Designing a minibinder against a bacterial thioesterase domain

The target was a bacterial thioesterase domain-containing protein, or possibly one domain of it, with this sequence: MSENLFIYPLRIHIEDTDFTGIVYHSNYLKFMERARSEWAELVGMGLDYQRSHQIFFVVHSVQLFFLKPARLHEQVEVVSRIKVIGGASLTYDQYLRPRHSPDKILCKAEIKIACTDGMMLPSAVPDAPFLKRVAELLNTL

Its binding site was a largely hydrophobic surface of helices and loops, edged with charged residues. The starting design was an 89-residue minibinder: SEEKRLESRQKLLLRLLSEIVDKYENNPKLAADLKEAQELVDKIDDAMKKAKKDPKNAKKYYKEIKENQDKLLAVFLKIAREAKAEANQ

Computed backbone of the complex, before any changes:
């Protein structure tokens, strides 16, 4: 139930796939980025906020596991969870699953996002106390 | 910008409330906490309307909104912890 808050549904289109109709591996990162962008908008840290406050979120590192292929026209979801809120970073656990078979995991990732200012120096995660409590709630539900 | 941030917080809190109500609305031990959560939502909504109608005092209302949003999240945590404790008996 709590995972539904950070679910980004999508359908696999031909542009996402190679010739055989299987998702090209780098496109999983694009799906996961779209999900994080929606999450940022949801918590009030979207693009307008980032520009006006000169606070930017930059991918620091990614670990990605390709477990089962995602296929053309498949309805899938990215499930996103905040694993760690650091002083100047956010670490996400994200995975792609079929919408109608949620027990399967097609691809999973650990993605660390650095929070930076306009000079690319470390900056505090905005609204971190609120976000930590949201993460605690989601872990308890 | 503060108004936008508080509005975005509230969107999230309302989605969390919907998930919590769907899960626990039939649990009588949680009914009082669910009622408190709804009362806090009503207070937040009222304060948001007042802030729009009275821009000269908006900062006062933003403070009230933020405090009640923090209380609402605390009520959610209380519900989740009580529900977990009940499941473990």
């Amino acid at each position: 139930m709590s995972e539904n808050l950070f679910i980004y549904p999508l359908r696999i289109h031909i542009e996402d796939t190679d010739f055989t109709g299987i998702v090209y591996h780098s496109n999983y990162l694009k799906f996961m980025e779209r999900a994080r962008s929606e999450w940022a908008e949801l918590v009030g840290m979207g693009l307008d906020y980032q520009r006006s406050h000169q606070i930017f979120f930059v991918v620091h590192s990614v670990q990605l596991f390709f477990l089962k292929p995602a296929r053309l026209h498949e309805q899938v979801e990215v499930v996103s969870r905040i694993k760690v809120i650091g002083g100047a970073s956010l670490t996400y656990d994200q995975y792609l699953r079929p919408r109608h078979s949620p027990d399967k995991i097609l691809c999973k990732a650990e993605i660390k996002i650095a929070c930076t200012d306009g000079m690319m120096l470390p900056s505090a995660v905005p609204d971190a106390p609120f976000l930590k409590r949201v993460a605690e709630l989601l872990n308890t539900l | 910008s503060e108004e936008k941030r508080l509005e975005s917080r509230q969107k999230l809190l309302l989605r969390l409330l919907s998930e919590i109500v769907d899960k626990y609305e039939n649990n009588p031990k949680l009914a009082a906490d669910l009622k408190e959560a709804q009362e806090l939502v009503d207070k937040i909504d009222d304060a948001m309307k007042k802030a729009k109608k009275d821009p000269k005092n908006a900062k006062k209302y933003y403070k009230e909104i933020k405090e009640n949003q923090d209380k609402l999240l605390a009520v959610f945590l209380k519900i989740a912890r009580e529900a977990k404790a009940e499941a473990n008996q």

Every structure, gain, loss and tie described here was a computational estimate, and none was measured.

The binder began with its first and third helices against the target, covering target Leu42, Phe130, Val134 and Leu137 and forming salt bridges to target Asp127 and Glu136. Each variant was made from the best design so far, the incumbent, and substitutions always refer to the binder.

The first variant was Arg9Asn/Glu19Gln, in the first helix. Arg9 had paired with target Asp127 and rested on Phe130, while Glu19 lay against target Leu5. Predicted affinity turned out about the same. The binder shifted, Gln19 left target Leu5, and Asn9 hydrogen-bonded to target Tyr49 and Asp127, perhaps compensating for the lost salt bridge. The starting design stayed.

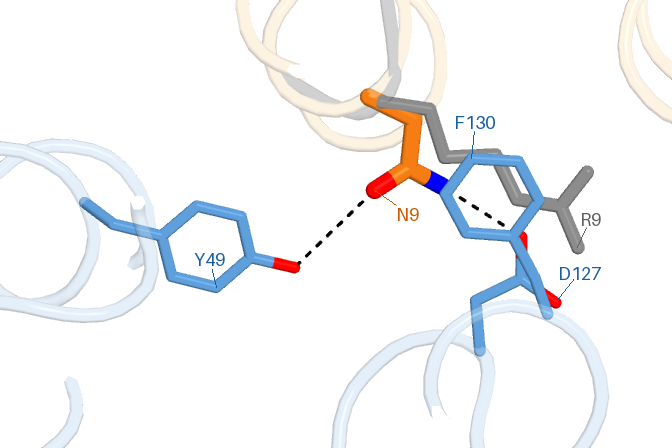
Arg9Asn near target Tyr49, Asp127 and Phe130, with the old binder laid onto the new pose, the old side chain gray, the new one orange and target residues blue. Throughout, dashed lines are the polar contacts of just the one model drawn; the text counts only contacts that most of the models share.

Arg5Val/Glu19Arg replaced another partner of target Asp127, along with the glutamate on target Leu5. The modelled interface was about as good as the incumbent's, and neither substitution was kept. Val5 met target Tyr49, possibly offsetting the lost charge pair, while Arg19 only grazed the target's N-terminal loop.

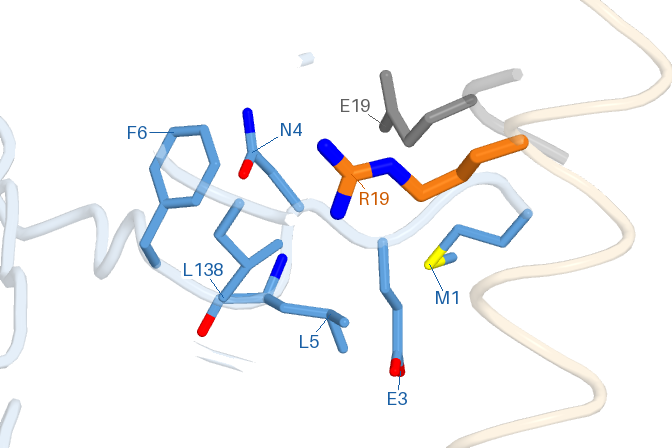
Glu19Arg beside target Glu3, Asn4 and Leu5.

Arg9Asp/Leu12Phe reversed the charge facing target Asp127 and enlarged a leucine seated on target Leu42 and Val134. Swapped into the incumbent, the pair severely impaired predicted binding. No reliable pose emerged, so charge repulsion and crowding were only plausible explanations.

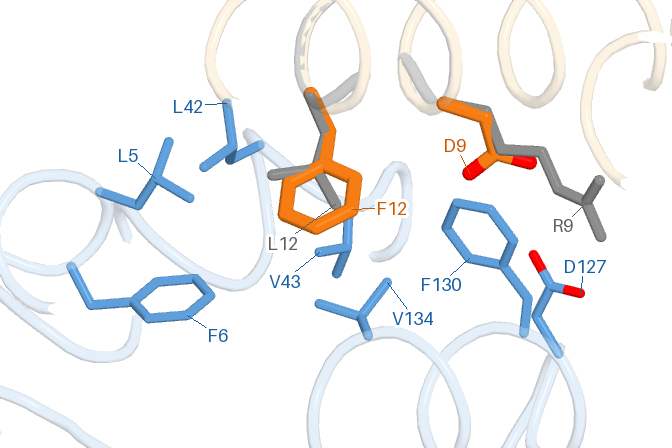
Arg9Asp/Leu12Phe laid onto the earlier pose, with target Leu42, Asp127, Phe130 and Val134.

Lys11Arg/Ala47Leu changed positions in the first and second helices, neither in steady contact with the target. What it did was improve predicted binding, and this variant became the incumbent. Arg11 just brushed target Glu41 and Leu47 found no steady partner, so the contacts did not explain the gain.

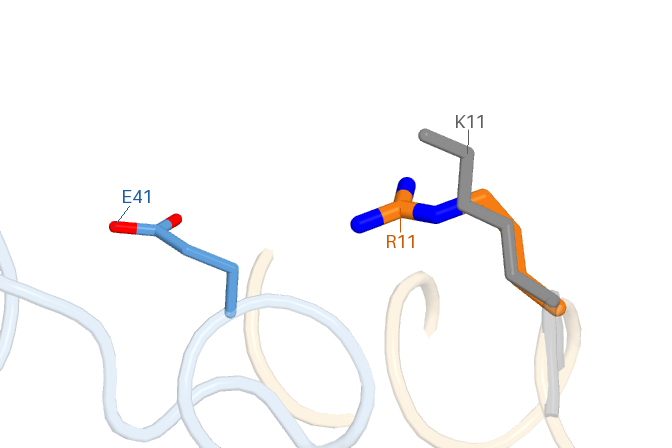
Lys11Arg beside target Glu41.

Arg15Phe/Phe76Leu altered a first-helix arginine lying across target Leu5 and Leu42, and a third-helix ring on target Leu137. The incumbent was predicted to remain by far the better binder. The variant could not be placed with confidence, and either substitution might have been responsible.

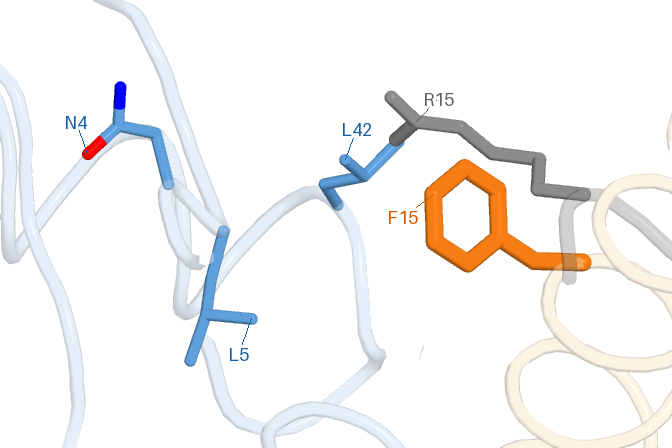
Arg15Phe with target Asn4, Leu5 and Leu42.

Next came Arg5Leu/Ser8Gly. By now Arg5 scarcely reached target Asp127, and Ser8 skimmed target Leu42, Val43 and Gly44. Computed affinity came out higher, and both substitutions were carried forward. Binder Leu5 settled against target Met45 and Tyr49, while binder Arg11 gained hydrogen bonds to the backbone of target Glu41 and Leu42. Leucine probably suited that hydrophobic patch, and glycine may have let the helix sit closer, though their contributions were not separated.

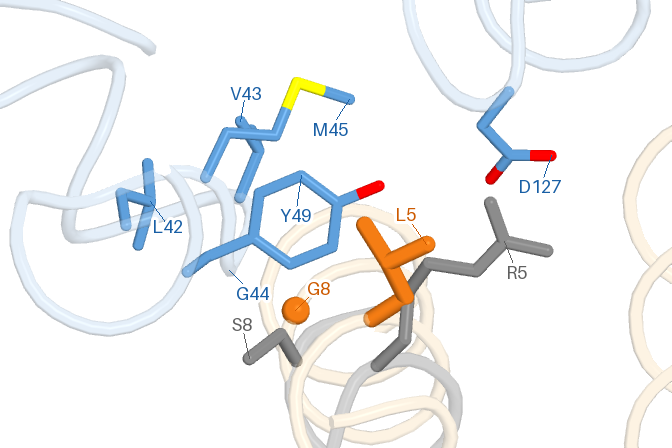
Arg5Leu/Ser8Gly with target Leu42, Gly44, Met45 and Tyr49.

Gly8Phe/Leu12Phe put rings in place of that glycine, near target Gly44, and of the leucine now touching target Leu5, Phe6 and Val134. The predicted interface was far worse than the incumbent's. There was no dependable pose to inspect, but one or both rings may have been too bulky.

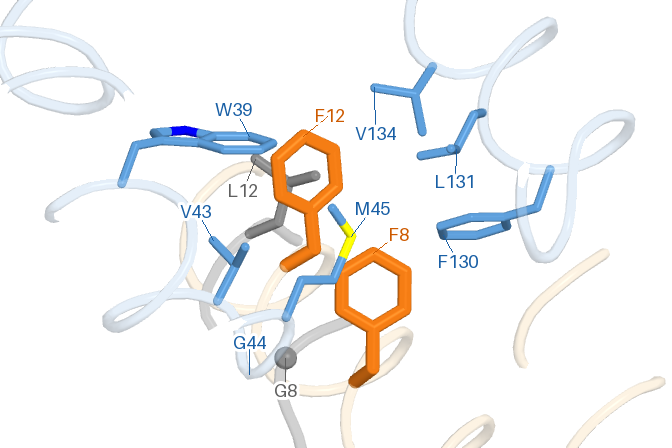
Gly8Phe/Leu12Phe among target Trp39, Val43, Gly44, Phe130 and Val134.

Arg9Met changed only the arginine on target Asp127 and Phe130. In the incumbent's background, it weakened predicted binding. Methionine still touched both residues but could not form the salt bridge, and a new one from binder Lys66 to target Asp127 apparently did not make up for it. Taken with the earlier asparagine, this suggested that position 9 needed a hydrogen-bond donor for the aspartate.

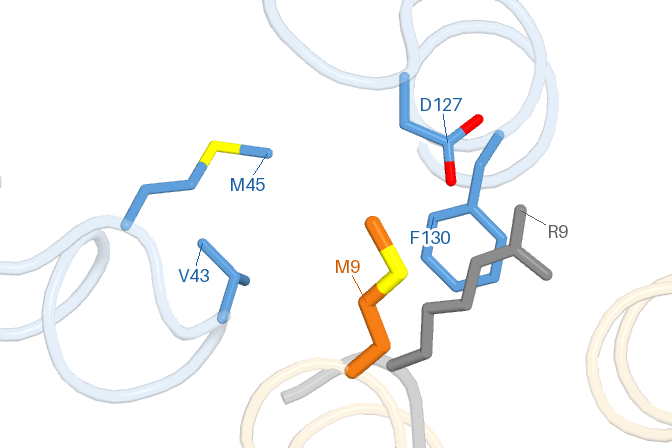
Arg9Met beside target Asp127 and Phe130.

Leu5Ala shortened the binder leucine resting on target Met45 and Tyr49. Its effect was to reduce predicted binding. Alanine made no steady contact, which argued that the leucine's reach into this patch mattered in its own right.

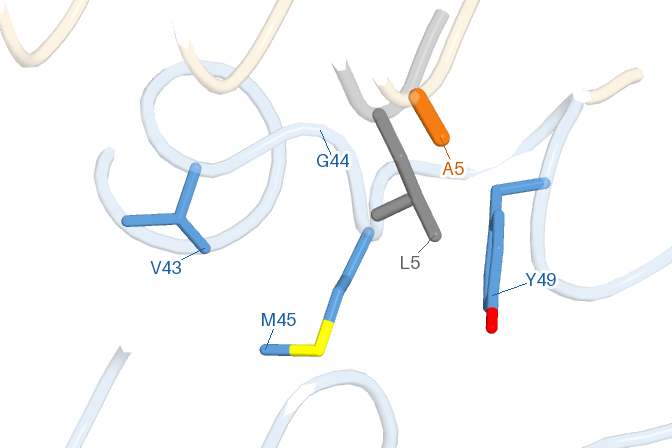
Leu5Ala facing target Met45 and Tyr49.

Lys4Pro replaced a lysine near the start of the first helix that lightly touched target Gly44 and Asp48. The variant was predicted to outperform the incumbent and took its place. Proline only grazed target Val43, Gly44 and Tyr49, so the contacts offered little explanation. Proline often fits a helix's first turn, and it may have steadied this end.

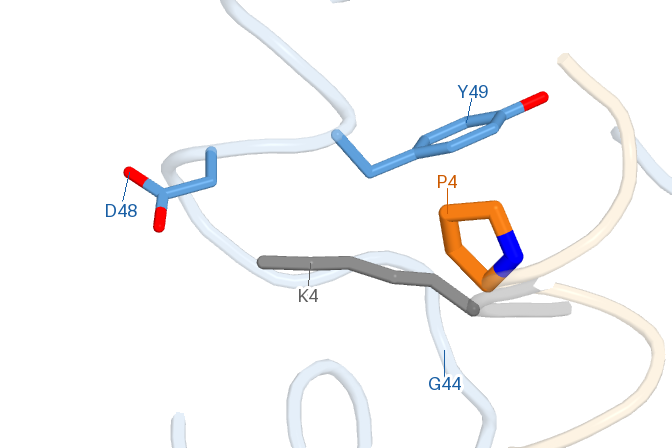
Lys4Pro near target Gly44, Asp48 and Tyr49.

Leu5Asn/Leu16Met exchanged two binder leucines, the first on target Met45 and Tyr49, the second on target Leu5 and Leu137. Expected affinity turned out much lower. Asn5 hydrogen-bonded to the backbone of target Gly44 but left the hydrophobic patch, while Met16 kept its partners and added target Val134. Lost packing at position 5 probably contributed, though methionine may also have fitted poorly.

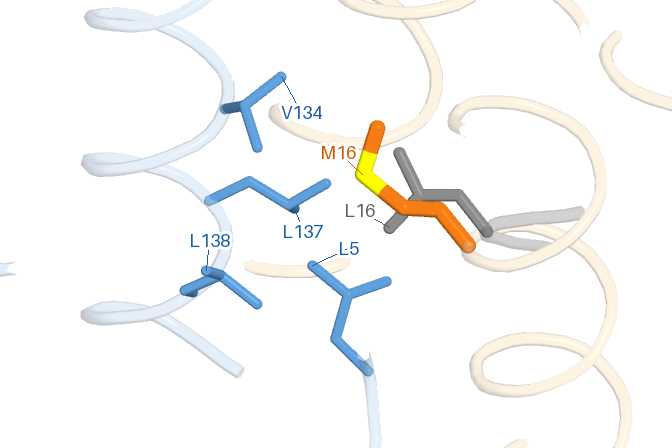
Leu16Met among target Leu5, Val134 and Leu137.

Arg11Ala/Leu73Ala trimmed the arginine bonded to the backbone of target Glu41 and Leu42, and a third-helix leucine on target Phe130, Arg133 and Val134. The modelled interface fell far below the incumbent's. Ala11 lost the hydrogen bonds and Ala73 reached only target Arg133, so both helices may have lost support.

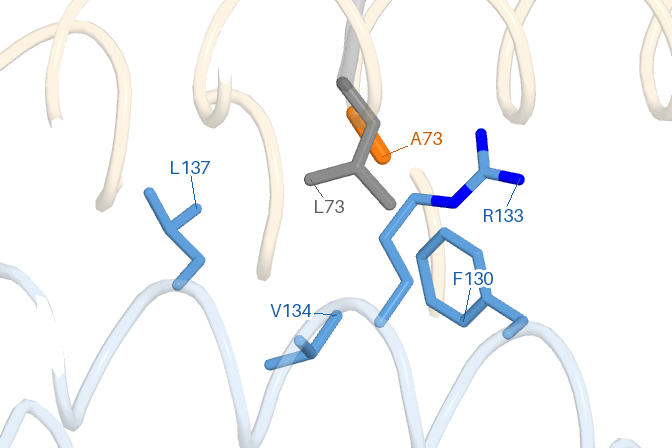
Leu73Ala with target Phe130, Arg133 and Val134.

Glu19Gln/Asp70Ser neutralized two acids, one against target Leu5 and the other, in the third helix, paired with target Arg133. Introducing them left predicted binding essentially unaltered, and the incumbent stayed. Gln19 hydrogen-bonded to the backbone of target Asn4, and Ser70 to target Arg133. New polar contacts seemed to stand in for the old interactions.

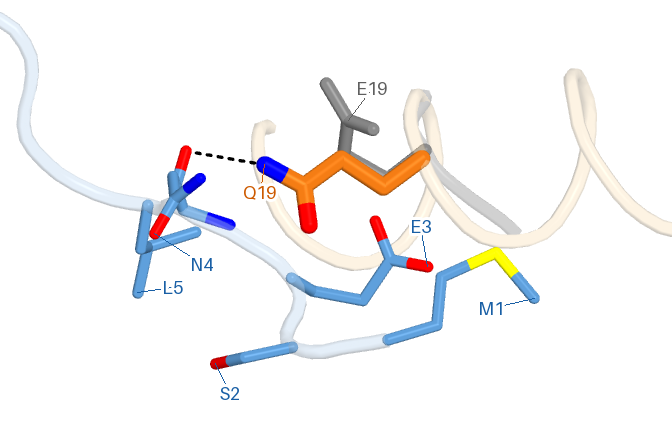
Glu19Gln beside target Met1 through Leu5.

Leu5Phe/Leu16Ala enlarged the side chain on target Met45 and Tyr49 and shrank the one spanning target Leu5 and Leu137. What this did was sharply reduce computed binding. Phe5 kept its patch and also reached target Asp127, whereas Ala16 hardly met its partners. A gap at position 16 was a likely cause, although the ring could have shared the blame.

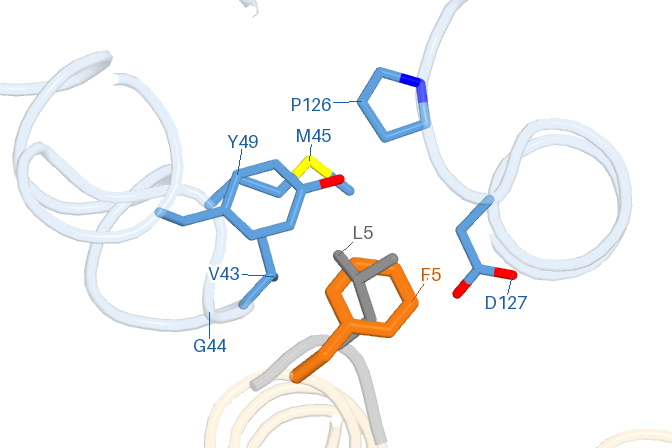
Leu5Phe with target Met45, Tyr49 and Asp127.

Arg11Lys/Leu16Val changed the arginine holding the target backbone at Glu41 and Leu42, and again the leucine between target Leu5 and Leu137. The incumbent was expected to remain the better binder. Lys11 lay on target Leu42 without the hydrogen bonds, and Val16 kept only target Leu137. Charge and hydrophobicity were preserved, so shape and reach probably mattered at one or both positions.

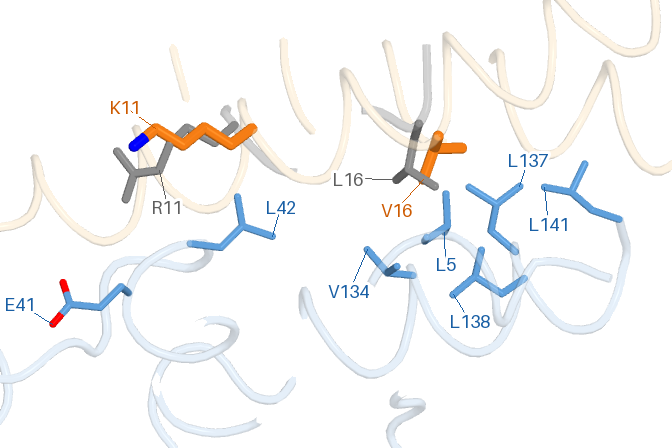
Arg11Lys/Leu16Val with target Leu5, Glu41, Leu42 and Leu137.

Phe76Val removed the ring lying on target Leu137. Predicted affinity came out lower. Valine still touched that leucine, but neighbouring binder Leu77 lost its contact with target Glu136. The smaller, branched side chain may have filled the space less well or suited the helix less.

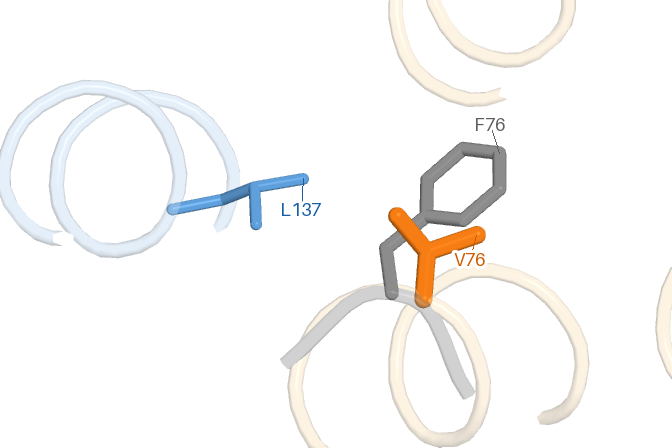
Phe76Val against target Leu137.

Gly8Pro replaced the glycine skimming target Leu42, Val43 and Gly44. The computed interface was much poorer than the incumbent's. Proline pressed on target Gly44, binder Arg11 lost its hold on target Glu41 and Leu42, and binder Glu2 came near the like-charged target Asp127. This deep in the helix, proline probably distorted or displaced the backbone.

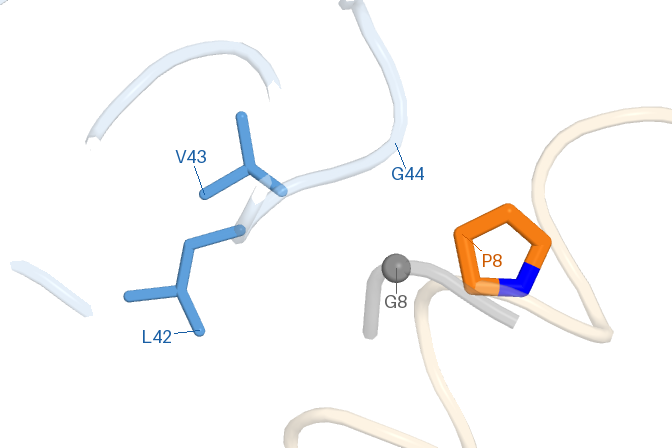
Gly8Pro beside target Leu42, Val43 and Gly44.

In Arg15Ile/Lys23Phe, the old arginine had hydrogen-bonded to the backbone of target Leu5 and leaned on Leu42, while the lysine had brushed target Leu141. Placed in the incumbent, the pair greatly impaired predicted binding. Ile15 scarcely reached target Leu42, Phe23 had no steady partner, and binder Leu16 slipped off target Leu5. Both variants lacking Arg15 fared badly, which pointed to that arginine without isolating it.

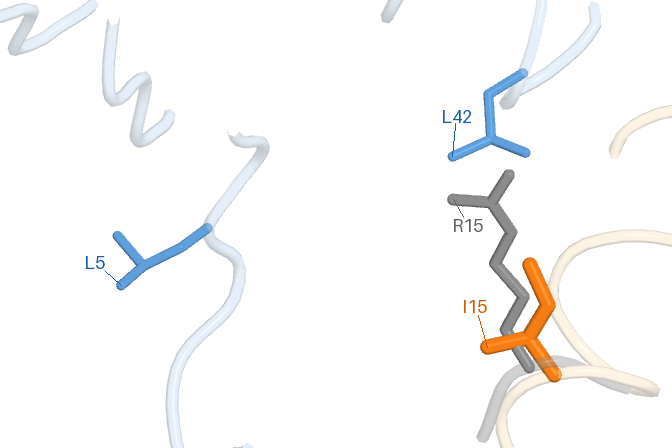
Arg15Ile with target Leu5 and Leu42.

Pro4Ile/Leu77Glu replaced the proline near target Gly44 and a third-helix leucine on target Glu136 and Leu137. The effect was to lower predicted binding. Ile4 met target Gly44 and Glu77 paired with target Arg133, but binder Arg81 lost its salt bridge to target Glu136, and binder Leu16 and Ala80 each lost packing. The new charge pair apparently did not repay those losses.

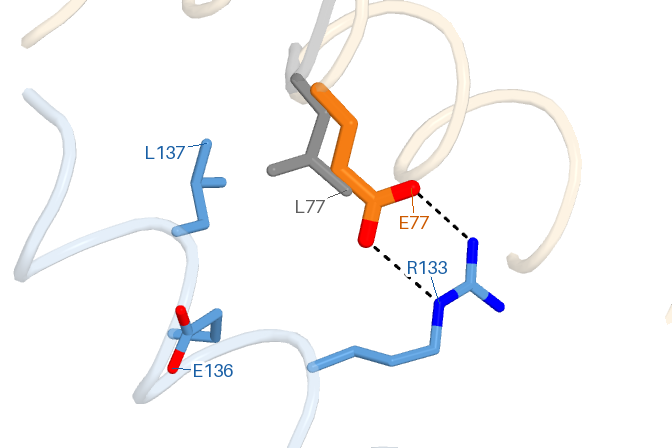
Leu77Glu with target Arg133, Glu136 and Leu137.

The best design overall carried Lys4Pro/Arg5Leu/Ser8Gly/Lys11Arg/Ala47Leu. It was predicted to bind far better than the start, with a confidently modelled interface. Its sequence was: SEEPLLEGRQRLLLRLLSEIVDKYENNPKLAADLKEAQELVDKIDDLMKKAKKDPKNAKKYYKEIKENQDKLLAVFLKIAREAKAEANQ

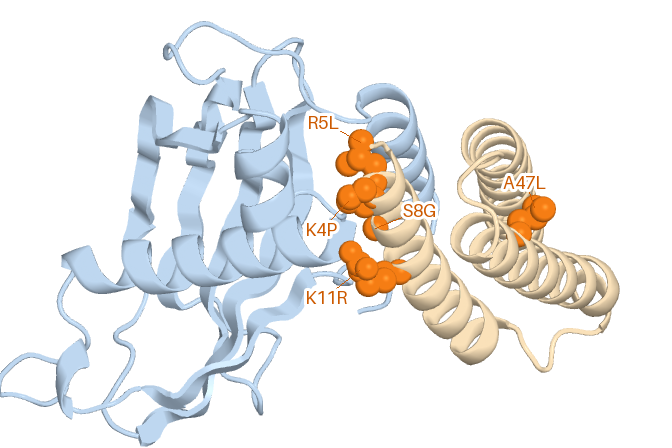
The final complex, with the target pale blue, the binder pale orange and side chains that differ from the start as orange spheres.

So what did this target want? The predictions favored a hydrophobic face shared by two binder helices, with Leu12, Leu13, Leu16, Leu73, Phe76 and Leu77 covering the region around target Phe130, Val134 and Leu137. Binder Leu5 extended that face to target Met45 and Tyr49, accompanied by proline at position 4 and a small residue at 8. Around it they favored arginines, at binder position 9 for target Asp127 and at 11 and 15 for the target backbone. Single substitutions supported binder Pro4, Leu5, Arg9 and Phe76 most directly, while the other preferences rested mainly on paired substitutions or contacts alone.

Binder positions 19 and 70 appeared to tolerate other polar residues. The predictions went against shortening the hydrophobic side chains, losing the polar partner of target Asp127, putting proline at position 8 and, with less certainty, placing aromatic rings at 8 or 12.